# Side-chain swaps in a nanobody against RegX3

The target is sensory transduction protein RegX3 from Oscillospiraceae.

Target sequence: MALPPREYELLLCLMRNKGQVLRREQLLDKVWGIDFEGGDRAVDGRIKVLRAALGPAGKQIRTVFKVGYKLEEGAHG

Starting nanobody, numbered sequentially like the target: QVQLVESGGRLVQTGGSLRLSCAASGDTSSIDGSGWFRQAPGKEREFVAAILWSSGSAYYADSVAGRFTISRDNAKNTVALQMNSLKPEDTAIYYCAANVRLSSGRYQTYWGQGTQVTVSS

In silico complex, binder last:
Amino acid sequence: MALPPREYELLLCLMRNKGQVLRREQLLDKVWGIDFEGGDRAVDGRIKVLRAALGPAGKQIRTVFKVGYKLEEGAHG
Amino acid sequence: QVQLVESGGRLVQTGGSLRLSCAASGDTSSIDGSGWFRQAPGKEREFVAAILWSSGSAYYADSVAGRFTISRDNAKNTVALQMNSLKPEDTAIYYCAANVRLSSGRYQTYWGQGTQVTVSS
């Protein structure tokens, strides 16, 4: 299944900041925009979809408890 | 509007190499990122690689890391995927994607039509 546009955009956002923890509010602002009304928990649902779509590569997206998400530097990338 | 055209897919033997190319046309000045996806028969489309146009930073699926390299060509409107040490499990239709920044600050993803790669034993 192809990645939905929001999840691909989320992946690219994490890539722009690879290795850095992005707070849910930052991800919301960067991917959804400031006028989105769904709250920062929408990010959690989209991360779940993104991980599922990436299969094994989704493990490199790390949850940082009480903060947000980080894309780990890959073993080969 | 952005149109993407993949090329370079063909039959190759196991252990061989192949370079795919993706040419973008139309309003290409707003492309922020590109990527490659693939879909094997009977399977869902899966992520292969992505690259940011601004920095050239790239990210790879674990299954291809170390074997595939995504890059921008000398012209900013072309993205390539160099595939080395090919295996039969790399057989798939390979799709190019481009992520375009809209004036609203949101992004739109465009997809190509795909190019077939077949790796024989």

All structures and all verdicts on binding here come from computation, not measurement.

## L52T

Problem: What happens when threonine replaces the binder's L52, in CDR2?

Solution: L52T is disfavored by the calculation. Leucine rests against the target's helical M15 and R16, whereas the variant cannot be placed reliably. Shorter, more polar threonine may cover that surface poorly. The starting design remains the template, the best design so far.

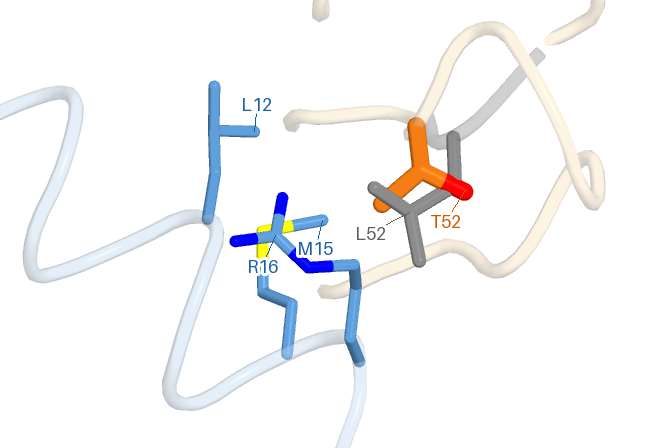
L52T near target L12, M15 and R16, with the old side chain gray, the new one orange and target residues blue. Here and below, any dashes link polar atoms that lie close in one sampled model; the text goes by what most predictions agree on, which may be fewer bonds.

## Y59F

Problem: Does the binder's Y59, in CDR2, need its hydroxyl?

Solution: Y59F leaves predicted binding about level. Tyrosine hydrogen-bonds to target Q60 and the A57 backbone. Phenylalanine forfeits both bonds but still touches target L11, M15, Q60 and L71, and adds L54 and A57. Extra nonpolar contact may offset the loss. The template is unchanged.

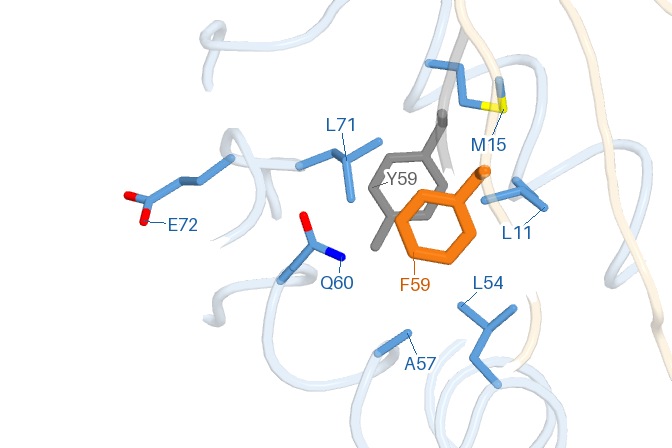
Y59F among target L11, M15, L54, A57, Q60 and L71.

## S34M and Y59H

Problem: How does methionine at CDR1 position 34 combine with histidine at 59?

Solution: With S34M and Y59H, the modelled interface improves. Residue 34 only grazes target Y8, before and after. Histidine gives up target L11 and the A57 bond, keeps M15, L71 and the Q60 bond, and gains a hydrogen bond to K18. A small polar ring plausibly suits this mixed surface, though this variant cannot separate the swaps. Both enter the template.

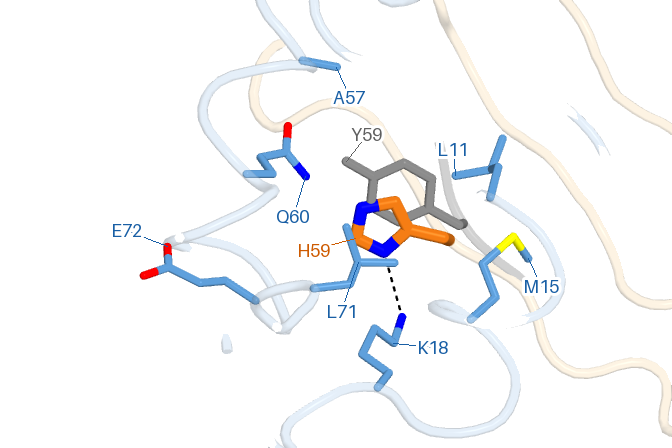
Y59H with target L11, M15, K18, A57, Q60 and L71.

## D32E and I51Q

Problem: What comes of lengthening the binder's acidic D32 in CDR1 while making I51 in CDR2 polar?

Solution: D32E with I51Q is predicted to diminish binding sharply. In the template, D32 touches target L12 and forms a salt bridge with R16, while I51 just brushes M15. The variant has no dependable binding geometry. Glutamate could misplace the charge, or glutamine could unsettle the binder's core. Neither swap is kept.

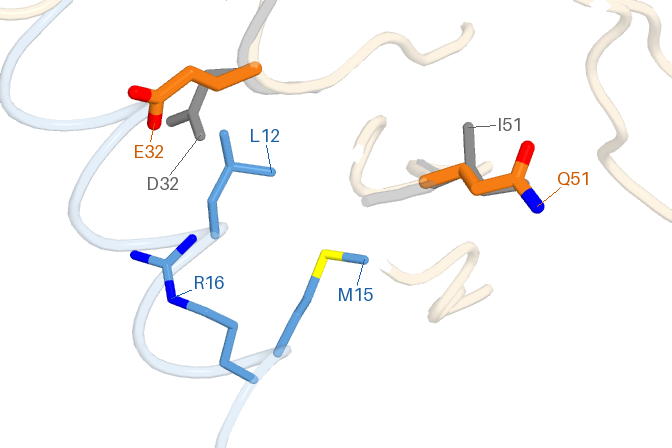
D32E and I51Q near target L12, M15 and R16, with the variant superimposed on the earlier pose.

## G35N

Problem: How does the binder respond to asparagine at CDR1 position 35?

Solution: G35N is far inferior by the score. The glycine backbone hydrogen-bonds to target Y8, and with asparagine no convincing complex emerges. A polar amide may be ill suited beside this aromatic ring. The template keeps G35.

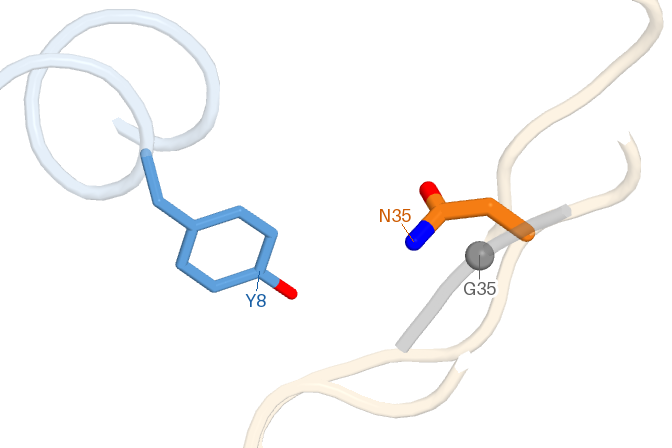
G35N beside target Y8.

## N99G

Problem: What follows from removing the side chain of the binder's N99, in CDR3?

Solution: The calculation favors N99G. Asparagine lies against target Y8 and L12, whereas glycine only skims Y8. Meanwhile, binder R101 gains a salt bridge with target E9, and binder Y107 reaches Y8. The extra room or flexibility may let CDR3 settle more comfortably along the helix. G99 joins the template.

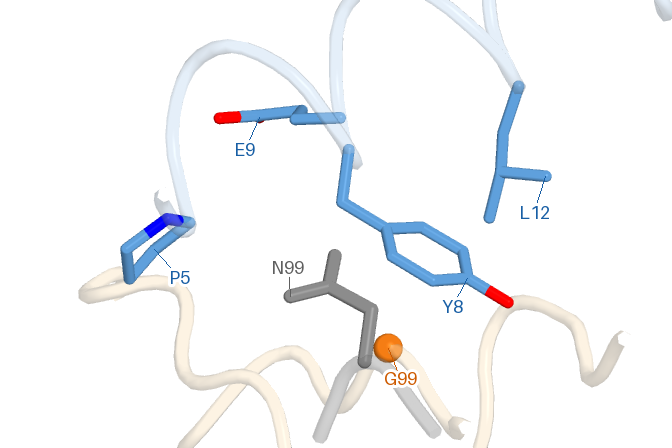
N99G with target P5, Y8, E9 and L12.

## H59Y

Problem: With M34 and G99 in the binder, what does restoring tyrosine at 59 do?

Solution: The modelled interface deteriorates greatly with H59Y. Tyrosine reaches target L11, L54 and A57, bonding to the A57 backbone, but histidine's hydrogen bonds to K18 and Q60 disappear. The pose shifts, bringing binder R101 near the similarly charged target K30. The lost bonds and this repulsion may both contribute. H59 stays.

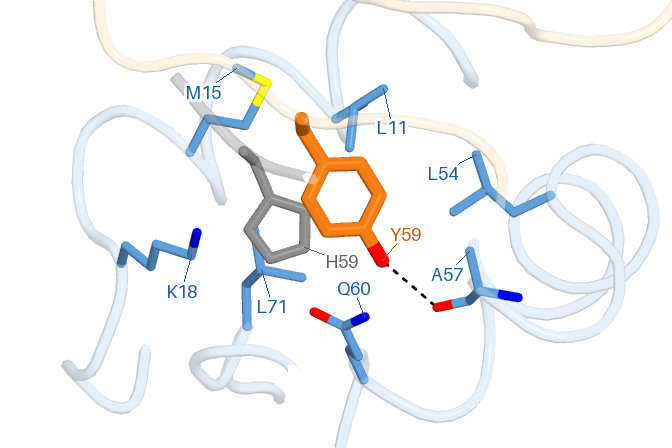
H59Y among target L11, M15, K18, L54, A57, Q60 and L71.

## A97L and G99Y

Problem: What is the effect of enlarging two of the binder's CDR3 residues, A97 and G99?

Solution: A97L with G99Y makes little difference by the score. Leucine still touches target Y8 but lacks alanine's backbone bond to it. Tyrosine spreads over target P5, Y8, E9 and L12 and hydrogen-bonds to E9. However, the salt bridges from binder D32 to target R16 and binder R101 to target E9 vanish. Gains and losses seem to cancel, and the template stands.

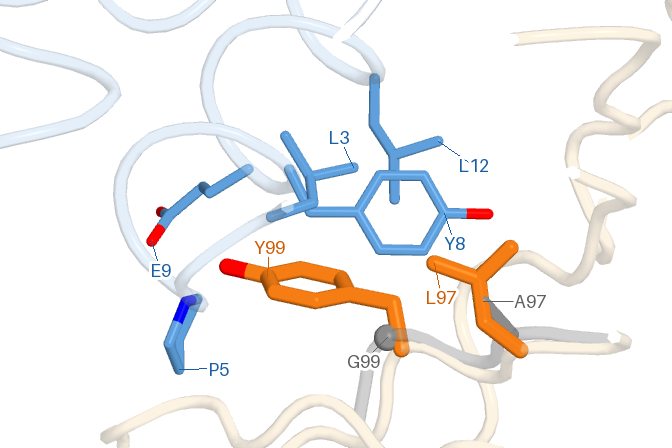
G99Y and A97L with target L3, P5, Y8, E9 and L12.

## A58W and Y107N

Problem: How does the binder fare with tryptophan at CDR2 position 58 and asparagine at CDR3 position 107?

Solution: A58W with Y107N is strongly disfavored by the calculation. Alanine's backbone bond to target K18 is lost, and tryptophan instead meets H76 near the target's end. Y107 covers target P5, Y8 and E9, but the smaller asparagine reaches only E9. Either loss could matter, and both swaps are dropped.

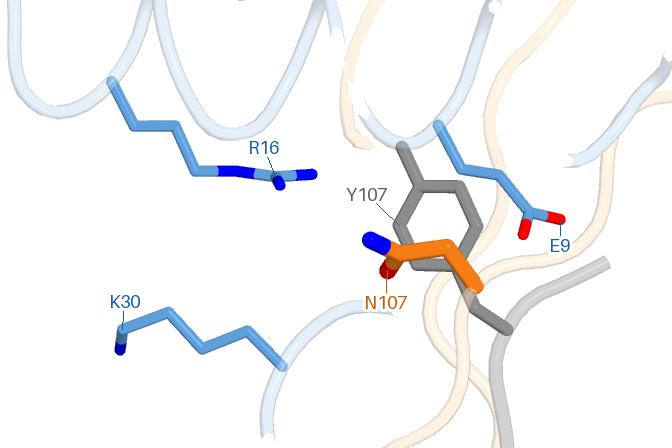
Y107N with target E9, R16 and K30, showing the old binder superimposed on the new pose.

## G35K and A50L

Problem: What do lysine at binder position 35 and leucine at CDR2 position 50 do together?

Solution: Predicted binding diminishes steeply with G35K and A50L. In the template, G35 bonds to target Y8 through its backbone and A50 nestles against M15. The variant finds no trustworthy placement. Lysine might bury a charge, or leucine might crowd M15. The template is retained.

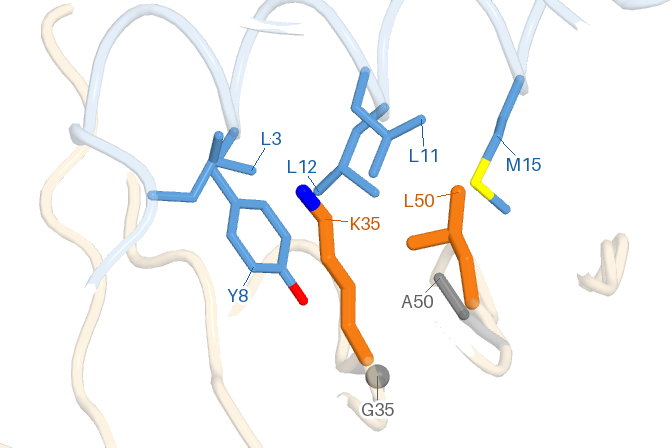
G35K and A50L near target Y8, L11, L12 and M15, with the variant superimposed on the earlier pose.

## I51V and L52W

Problem: What if the binder's I51 shrinks to valine while neighboring L52 grows to tryptophan?

Solution: I51V with L52W proves far inferior by the score. I51 has only a glancing contact with target M15, while L52 sits against L12, M15 and R16. No reliable complex is predicted for the variant. Taken with L52T, this suggests that leucine's size and shape suit the site, although valine may share the blame. Neither swap carries forward.

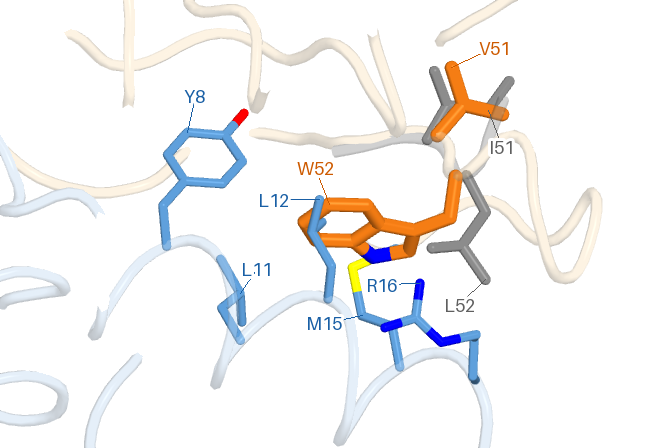
L52W and I51V near target L12, M15 and R16, with the variant superimposed on the earlier pose.

## G35I and Y107R

Problem: How does isoleucine at binder position 35 pair with arginine at 107?

Solution: G35I with Y107R is predicted to boost binding. Isoleucine trades glycine's backbone bond for side-chain contact with target Y8 and L11, and the backbones of binder G33 and G99 now bond to Y8. Arginine gives up tyrosine's contact with target Y8, keeps P5 and forms a salt bridge with E9.

Unlike asparagine or lysine, isoleucine offers a purely nonpolar side chain to a largely nonpolar patch, while arginine complements an acid. Both are plausible gains, but neither is tested alone. The template takes both.

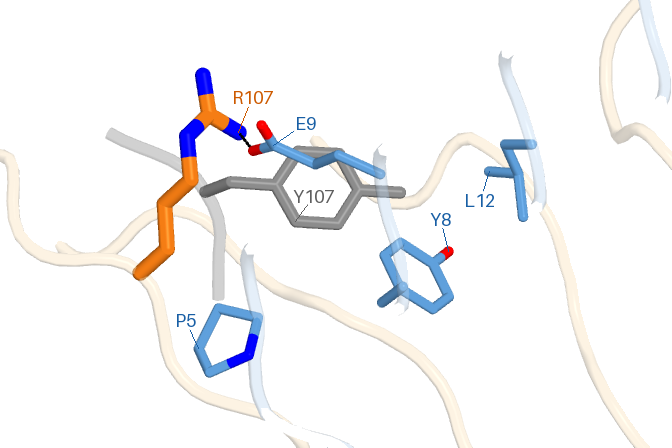
Y107R with target P5, Y8, E9 and L12.

## G33I

Problem: What does another isoleucine in CDR1, at binder position 33, bring?

Solution: With G33I, the modelled interface deteriorates. Glycine's backbone bond to target Y8 gives way to contacts with Y8, L11 and L12. But binder I35 loses Y8 and L11, and binder D32 loses its salt bridge with target R16. The two isoleucines appear to compete for one patch. G33 remains.

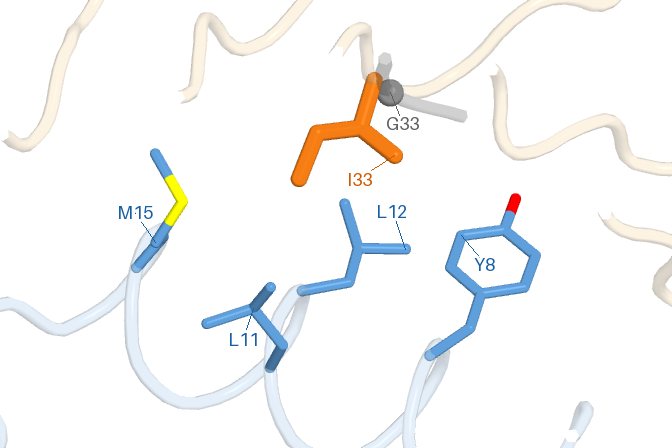
G33I against target Y8, L11, L12 and M15.

## G99F

Problem: How does phenylalanine perform at binder position 99?

Solution: The calculation disfavors G99F. The ring covers target P5, Y8, E9 and L12, but glycine's backbone bond to Y8 goes. Binder I35 also loses target L11, and the bridge from binder D32 to target R16 breaks. As in the G99Y variant, a ring here seems to gain contacts at its neighbors' expense, this time without a compensating bond to E9. The template keeps G99.

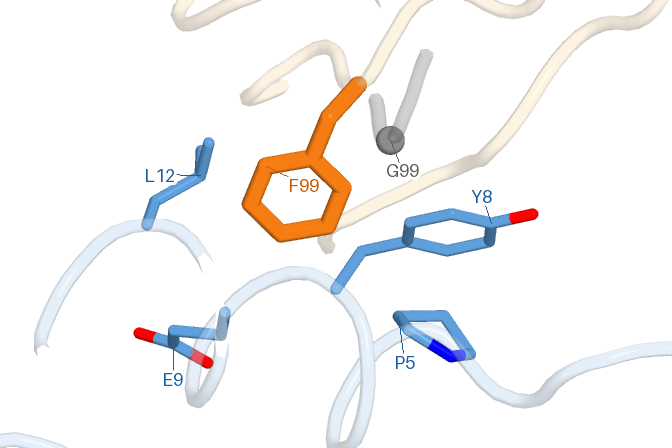
G99F against target P5, Y8, E9 and L12.

## H59D

Problem: Can aspartate stand in for the binder's H59, next to target K18?

Solution: H59D is predicted to diminish binding severely. Histidine touches target M15, K18 and L71 and hydrogen-bonds to K18 and Q60, while the variant has no credible pose. Although aspartate could pair with lysine, it lacks a ring to cover the nonpolar residues and might be repelled by nearby target E72. The swap is set aside.

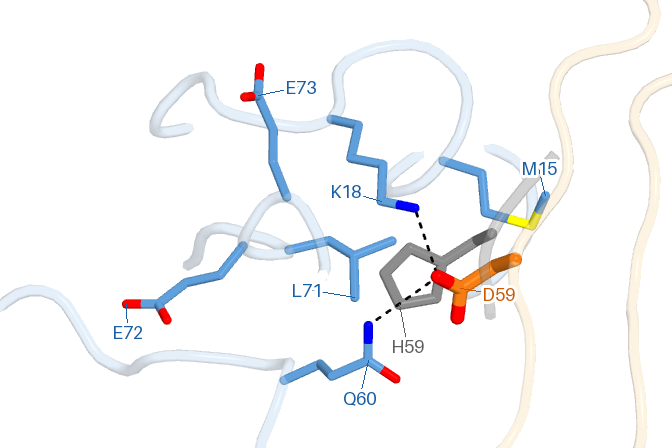
H59D with target M15, K18, Q60, L71, E72 and E73.

## H59Y alongside I35 and R107

Problem: What does tyrosine at 59 do now that the binder carries I35 and R107?

Solution: This time H59Y leaves the modelled interface about as good as before. Tyrosine retains histidine's contacts with target M15, K18 and L71 and the Q60 bond, exchanging the K18 bond for one to the E72 backbone. The contrast with the earlier H59Y variant suggests that I35 and R107 help steady the pose. H59 stays in the template.

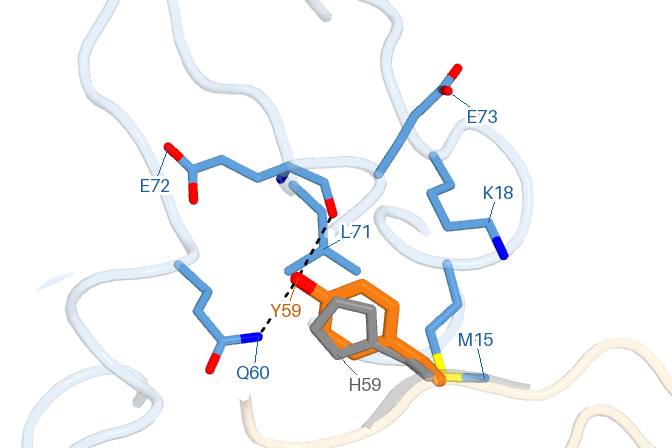
H59Y with target M15, K18, Q60, L71, E72 and E73.

## The resulting design

The best design carries S34M, G35I, Y59H, N99G and Y107R. It is far superior to the start by the score, and its interface is predicted with confidence.

Final sequence: QVQLVESGGRLVQTGGSLRLSCAASGDTSSIDGMIWFRQAPGKEREFVAAILWSSGSAHYADSVAGRFTISRDNAKNTVALQMNSLKPEDTAIYYCAAGVRLSSGRRQTYWGQGTQVTVSS

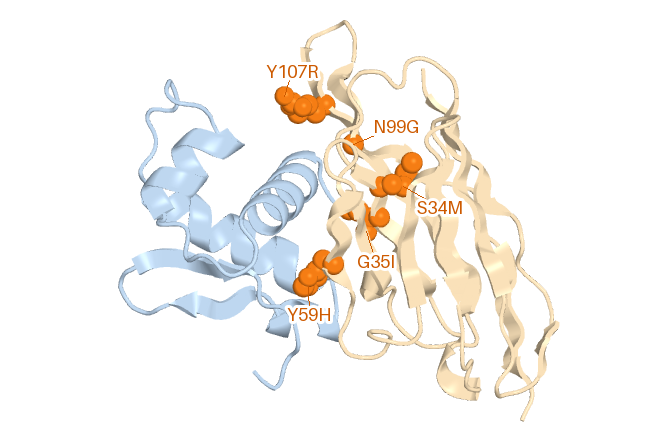
The final complex, with the target pale blue, the binder pale orange and side chains that differ from the start as orange spheres.

## What this target wants

The predictions favor a binder that covers the target's helical face of Y8, L11, L12 and M15 with modest nonpolar side chains: I35, A50 and L52. Glycines at binder positions 33 and 99 appear to leave room while bonding to target Y8 through their backbones. Complementary charges flank this patch, with binder D32 meeting target R16 and binder R107 meeting target E9.

At binder position 59, the calculations favor a ring against target M15 and L71. Histidine also bonds to target K18 and Q60, while tyrosine's standing depends on the rest of the binder. Framework residues extend the interface, with binder F37 and W111 on target L3, and binder F47 on target L54 and A57.

The predictions argue against threonine at binder position 52, asparagine at 35, aspartate at 59, and bulk at 33 or 99 that displaces neighboring contacts. The pairs D32E/I51Q, A58W/Y107N, G35K/A50L and I51V/L52W are also disfavored, although no member can be blamed individually.